The target is a MarR family winged helix-turn-helix transcriptional regulator from Eubacteriales.

Target sequence: MDNNLTVSQAYVIDFICMEGKEKDIFQKDLEKEFDLKRSSVSLMLNNMEKSGLIQRVPVAEDARLKKIILTEKAIMLNKSISNAINSIENKLSENITLEEINVFYKVLDKIRNNLE

Starting nanobody, numbered sequentially along the chain: EVQLQESGGGLVQAGGSLRLSCAASGSLWGVDLMGWYRQAPGKQREVVAVIFSSGKIKYVDSVKGRFTISRDNAKNTVYLQMNSLKPEDTAVYYCNVRYRFDPFRQEWGKGTLVTVSS

All structures and binding changes described here are computed predictions, not measurements.

Should the binder take glutamate in place of Asp102, in CDR3, it is predicted to hold the target more weakly. Asp102 lies against the target's Asp35, pairing two negative charges. Glutamate keeps that charge on a longer side chain, but its position cannot be modelled reliably. The starting design remains the template, the best so far and the basis for the next step.

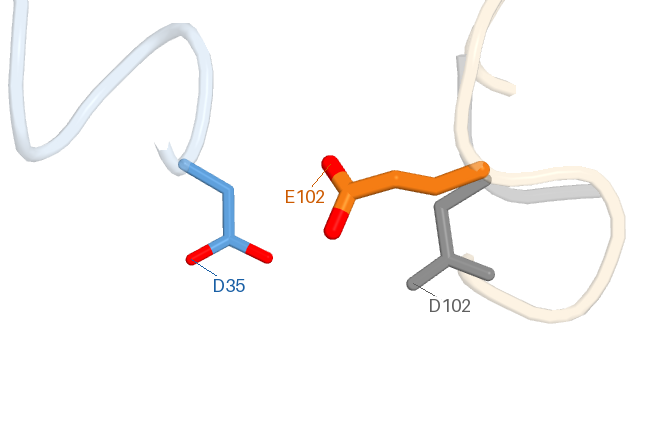
Glutamate in place of Asp102 near target Asp35, with the old side chain gray, the new one orange and target residues blue. Throughout, dashed lines are the polar contacts of just the one model drawn; the discussion ignores those that don't recur across predictions.

The next step puts leucine in place of Pro103 in CDR3, and predicted binding is about the same. Proline only grazes the target's Tyr105 and Leu108, whereas leucine rests against Leu108. Lost CDR1 contacts with target Asp14 and Glu33 may offset that gain. The template is unchanged.

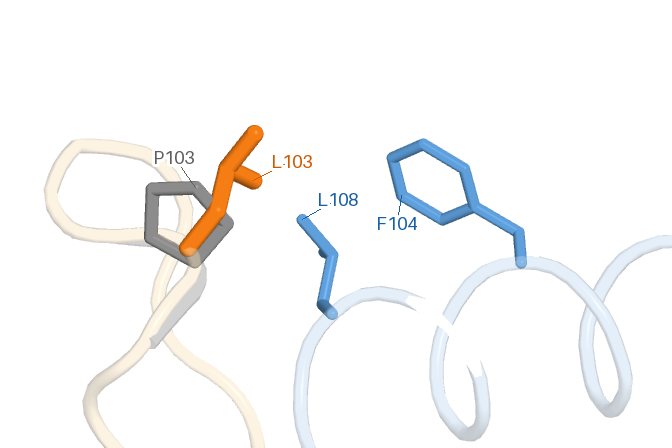
Leucine in place of Pro103, with the target's Phe104 and Leu108.

Tryptophan in place of Phe52, in CDR2, is roughly neutral for modelled binding. Both rings lie against the target's Ser93 and Ile101, so the larger one finds no new partner. Phenylalanine stays.

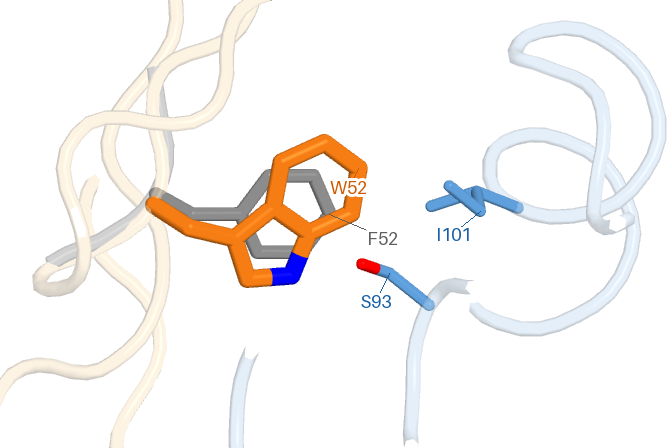
Tryptophan in place of Phe52, with target Ser93 and Ile101.

The variant with leucine in place of Phe52 is computed to be about affinity-neutral. Leucine scarcely reaches the target's Ser93 and Ile101, which suggests that the ring's packing there contributes little. The mutation is not kept.

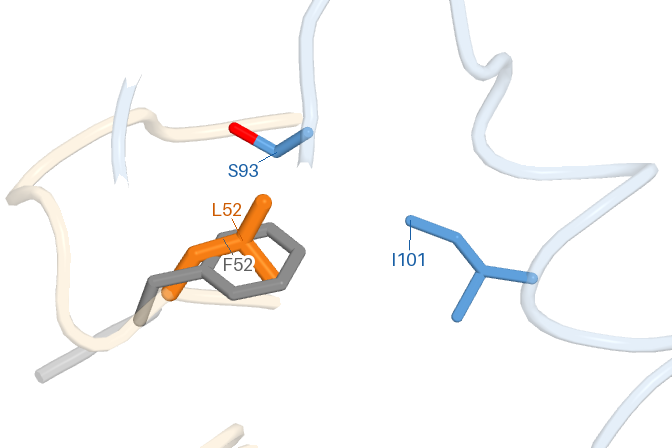
Leucine in place of Phe52, with target Ser93 and Ile101.

Proline is tried in place of Asp102, and binding drops, according to the model. The charge beside target Asp35 is gone, but proline has no dependable placement from which to read contacts. Its ring may restrict the CDR3 backbone unfavorably. The template stands.

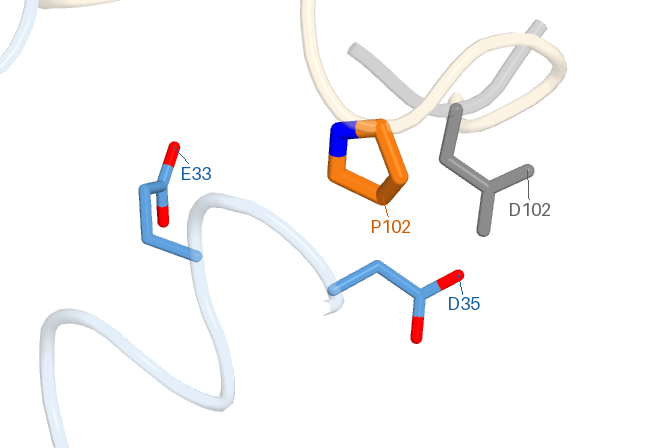
Proline in place of Asp102, with target Glu33 and Asp35.

With serine in place of Asp102, the binder's predicted affinity rises. Serine still sits against target Asp35 and now forms a hydrogen bond to it. Given the proline result, removing the charge seems insufficient alone; a small polar residue that leaves the backbone flexible appears to suit this spot. This design becomes the template.

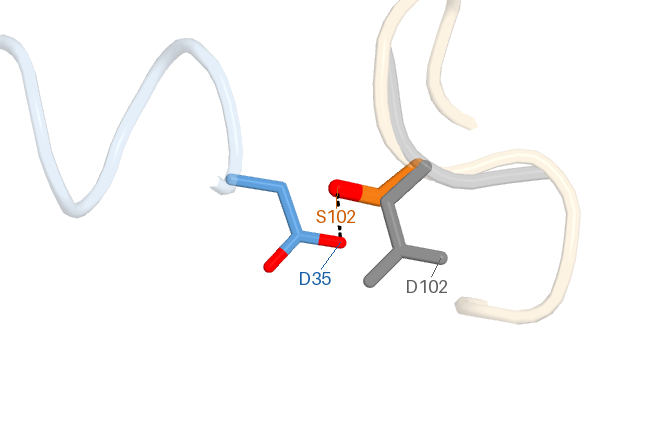
Serine in place of Asp102, beside target Asp35.

Should the binder adopt tryptophan in place of Leu33 in CDR1 and methionine in place of Phe101 in CDR3, it is expected to hold the target far more weakly. Position 33 still meets target Tyr105, and position 101 still meets target Tyr11 and Phe34. Elsewhere, binder Ser102 loses its hydrogen bond and the framework gains contacts, hinting at a shifted fit. Neither mutation can be blamed alone, and both are dropped.

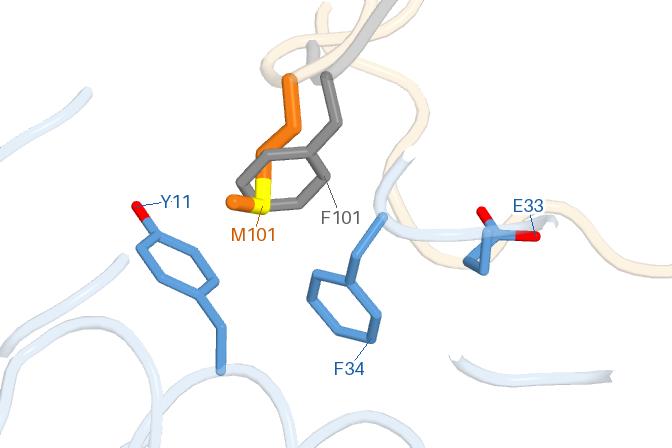
Methionine in place of Phe101, with target Tyr11, Glu33 and Phe34.

CDR2 next receives arginine in place of Ser53, and the predicted outcome is a large improvement. Serine forms a hydrogen bond to target Glu89. Arginine lies along that glutamate and reaches target Asp14 to make a salt bridge, so a long, positive side chain plausibly complements this acidic patch. Arg53 joins the template.

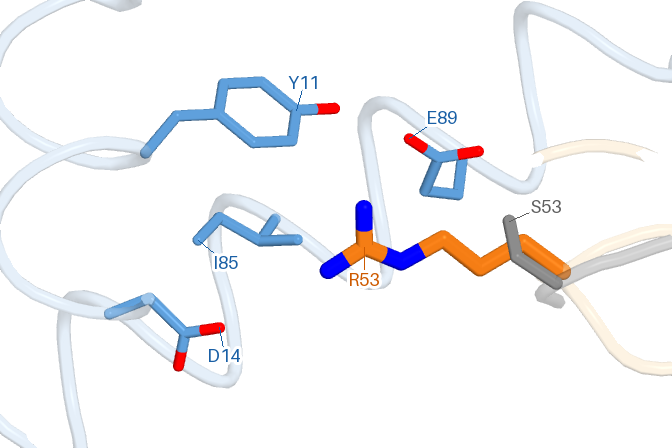
Arginine in place of Ser53, with target Tyr11, Asp14, Ile85 and Glu89.

Leucine in place of Asp32 in CDR1, together with leucine in place of Pro103, helps modelled binding. Asp32 hardly contacts target Tyr105, while Leu32 settles against target Glu89; Leu103 only brushes target Leu108. Because Leu103 alone is neutral on an earlier template, position 32 is the likelier contributor, perhaps by shedding a negative charge near Glu89. Binder Lys58 also gains contacts with target Ser93, although Arg53 loses its salt bridge and packing. Both mutations are carried forward.

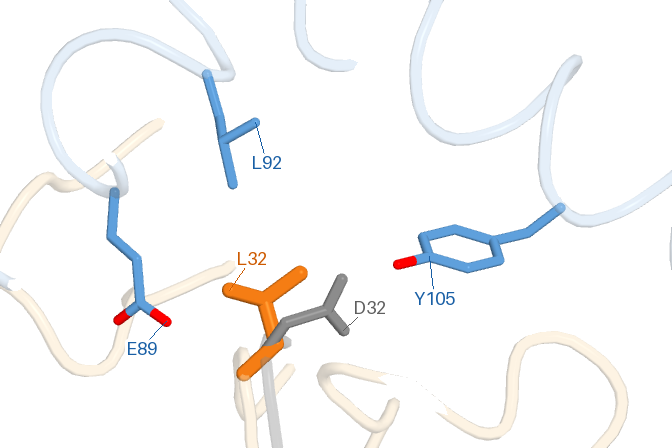
Leucine in place of Asp32, with target Glu89, Leu92 and Tyr105.

The variant with tyrosine in place of Gln106, in CDR3, is predicted to be roughly affinity-neutral. A hydrogen bond to target Asp109 gives way to packing against Asp109 and Arg112, apparently an even trade. The template keeps glutamine.

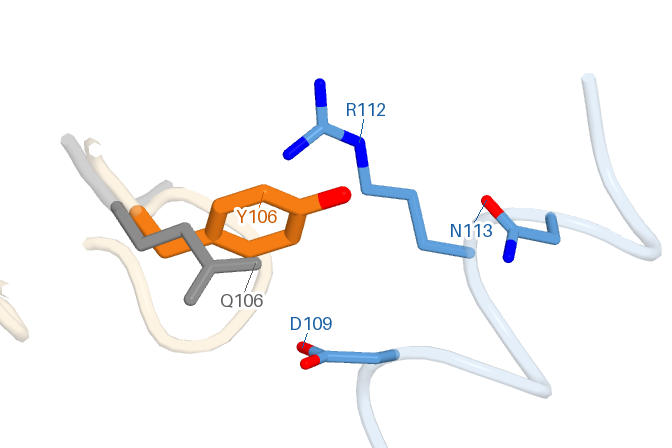
Tyrosine in place of Gln106, with target Asp109, Arg112 and Asn113.

Leucine is tried in place of Phe101, and computed binding drops. Both side chains touch the target's Tyr11 and Phe34, so these partners alone do not explain the decline. A phenyl ring may fit against two aromatic neighbors better than a smaller, branched chain does. Phe101 stays.

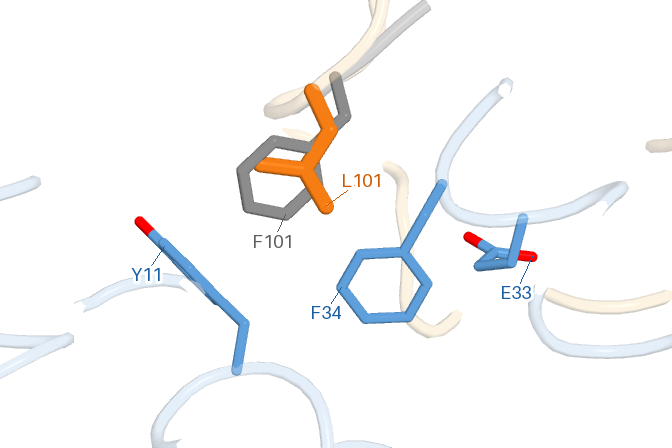
Leucine in place of Phe101, with target Tyr11, Glu33 and Phe34.

With glutamine in place of Lys56 in CDR2 and tyrosine in place of Phe101, the binder's predicted affinity falls. Glutamine keeps the hydrogen bond to the backbone of target Asn90 and adds one to Ser93, while tyrosine still meets target Tyr11 and Phe34. Binder Ser54 loses its hydrogen bond to Asn90. That loss, the missing charge or the added hydroxyl could matter, but this step cannot separate them. Neither mutation is kept.

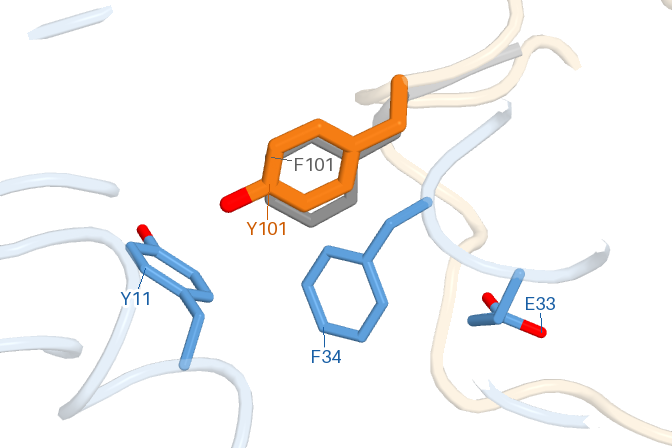
Tyrosine in place of Phe101, with target Tyr11, Glu33 and Phe34.

Should CDR1 carry arginine in place of Trp29, the target is expected to be held far more weakly. Tryptophan nestles among target Tyr11, Phe15, Met18, Glu19, Glu33 and Phe34 and forms a hydrogen bond to Asp14. Arginine retains only the packing against Met18 and Glu19. Even with acidic residues nearby, positive charge seems a poor substitute for a broad aromatic surface. The template is unchanged.

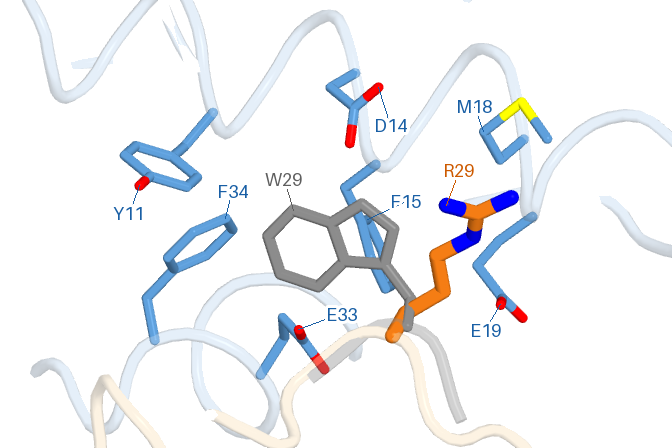
Arginine in place of Trp29, with target Tyr11, Asp14, Phe15, Met18, Glu19, Glu33 and Phe34.

The binder next takes methionine in place of Phe52, with essentially no change in predicted binding. Methionine contacts target Glu89 instead of Ser93 and Ile101. Binder Arg53 regains its salt bridge to target Asp14 and forms hydrogen bonds to Ser82 and Asn86, a reminder that extra contacts need not bring a net gain. The mutation is set aside.

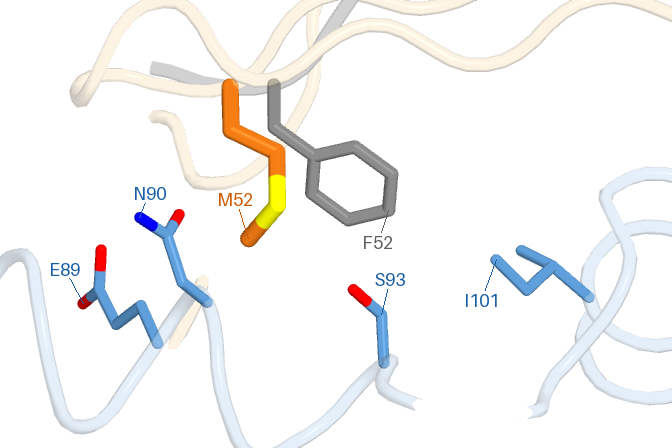
Methionine in place of Phe52, with target Glu89, Asn90, Ser93 and Ile101.

Methionine in place of Gly30 in CDR1, combined with arginine in place of Ser54 in CDR2, greatly hurts modelled binding. Ser54 contacts target Glu89 and Asn90, whereas Arg54 makes salt bridges to Asp14 and Glu89. Met30 rests against target Glu33 without glycine's backbone hydrogen bond, and binder Trp29, Leu33 and Phe52 all lose some packing. Added bulk at either site may unseat the loops. Both mutations are discarded.

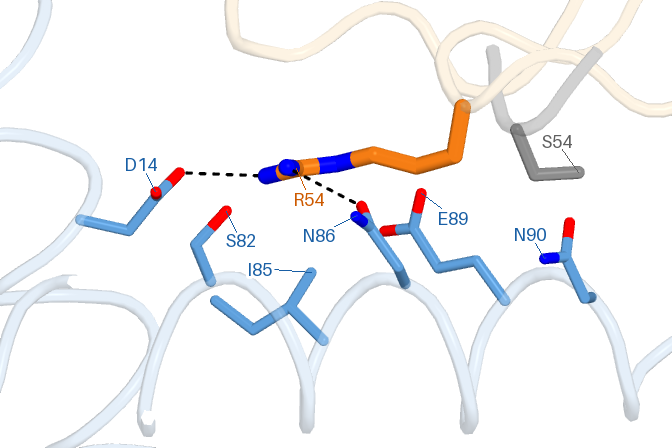
Arginine in place of Ser54, with target Asp14, Ser82, Ile85, Asn86, Glu89 and Asn90.

The variant with phenylalanine in place of Leu32 is computed to be about affinity-neutral. The side chain's contact moves from target Glu89 to Leu92, suggesting room for either hydrophobic residue. Leucine remains in the template.

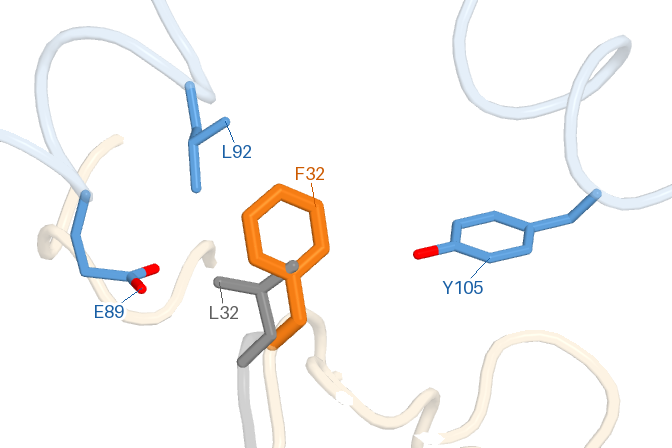
Phenylalanine in place of Leu32, with target Glu89, Leu92 and Tyr105.

Tryptophan is tried in place of Lys58, in CDR2, and binding drops sharply in the model. Lysine forms hydrogen bonds to the backbone of target Ser93 and Ile96 and lies against Ser93, Leu98 and Ile101. Tryptophan picks up Thr97 but gives up the Ser93 bond and the Ile101 contact, while binder Ser54 and Lys56 lose their bonds to target Asn90. A slender chain ending in an amine probably serves these backbone carbonyls better than a rigid ring. Lys58 stays.

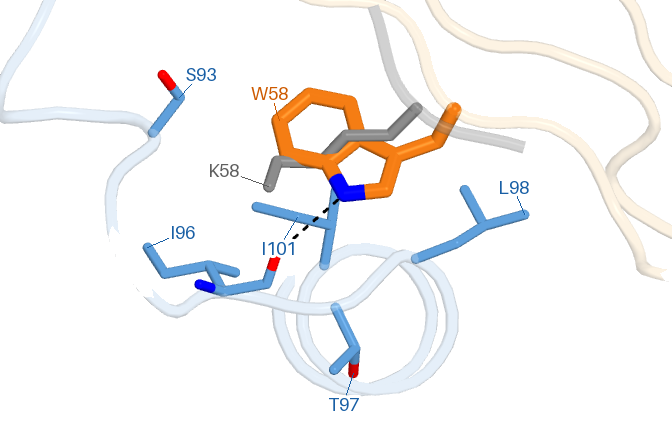
Tryptophan in place of Lys58, with target Ser93, Ile96, Thr97, Leu98 and Ile101.

The best design overall carries Leu32, Arg53, Ser102 and Leu103. It is predicted to bind far better than the starting nanobody, and its interface is modelled with confidence.

Final sequence: EVQLQESGGGLVQAGGSLRLSCAASGSLWGVLLMGWYRQAPGKQREVVAVIFRSGKIKYVDSVKGRFTISRDNAKNTVYLQMNSLKPEDTAVYYCNVRYRFSLFRQEWGKGTLVTVSS

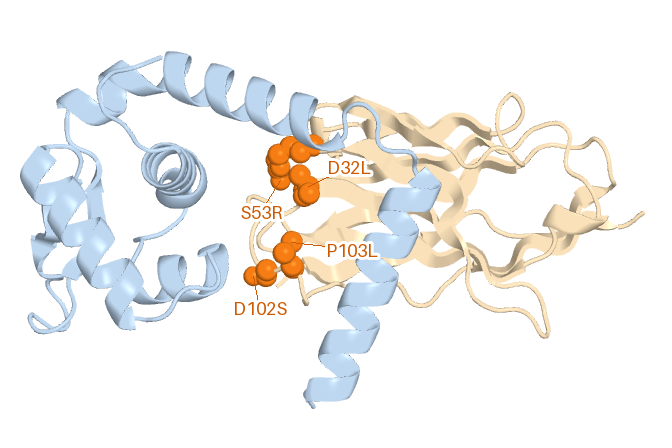
The final complex, with the target pale blue, the binder pale orange and side chains that differ from the start as orange spheres.

Against this target, the predictions favor a binder with aromatic Trp29 and Phe101 on the patch around target Tyr11 and Phe34, and with Lys58 reaching the target backbone at Ser93 and Ile96. Binder Arg98 and Arg100 pair with target Asp109 and Glu89, and binder Phe104 covers target Leu108, Ile111 and Arg112, although no step tests these positions. Near the target's acidic residues, the model prefers a small polar side chain at binder position 102, arginine at 53 and probably a hydrophobic residue at 32. The contacts of Ser102 and Arg53 do not persist in the final complex, so their benefit may owe more to overall charge than to any single bond.

Binder positions 52, 103 and 106 tolerate the alternatives tried. The predictions disfavor an acidic residue or proline at 102, arginine at 29, tryptophan at 58 and leucine at 101, as well as enlarging positions 30 and 54 together. Every design that gives up Phe101 is predicted to bind more weakly.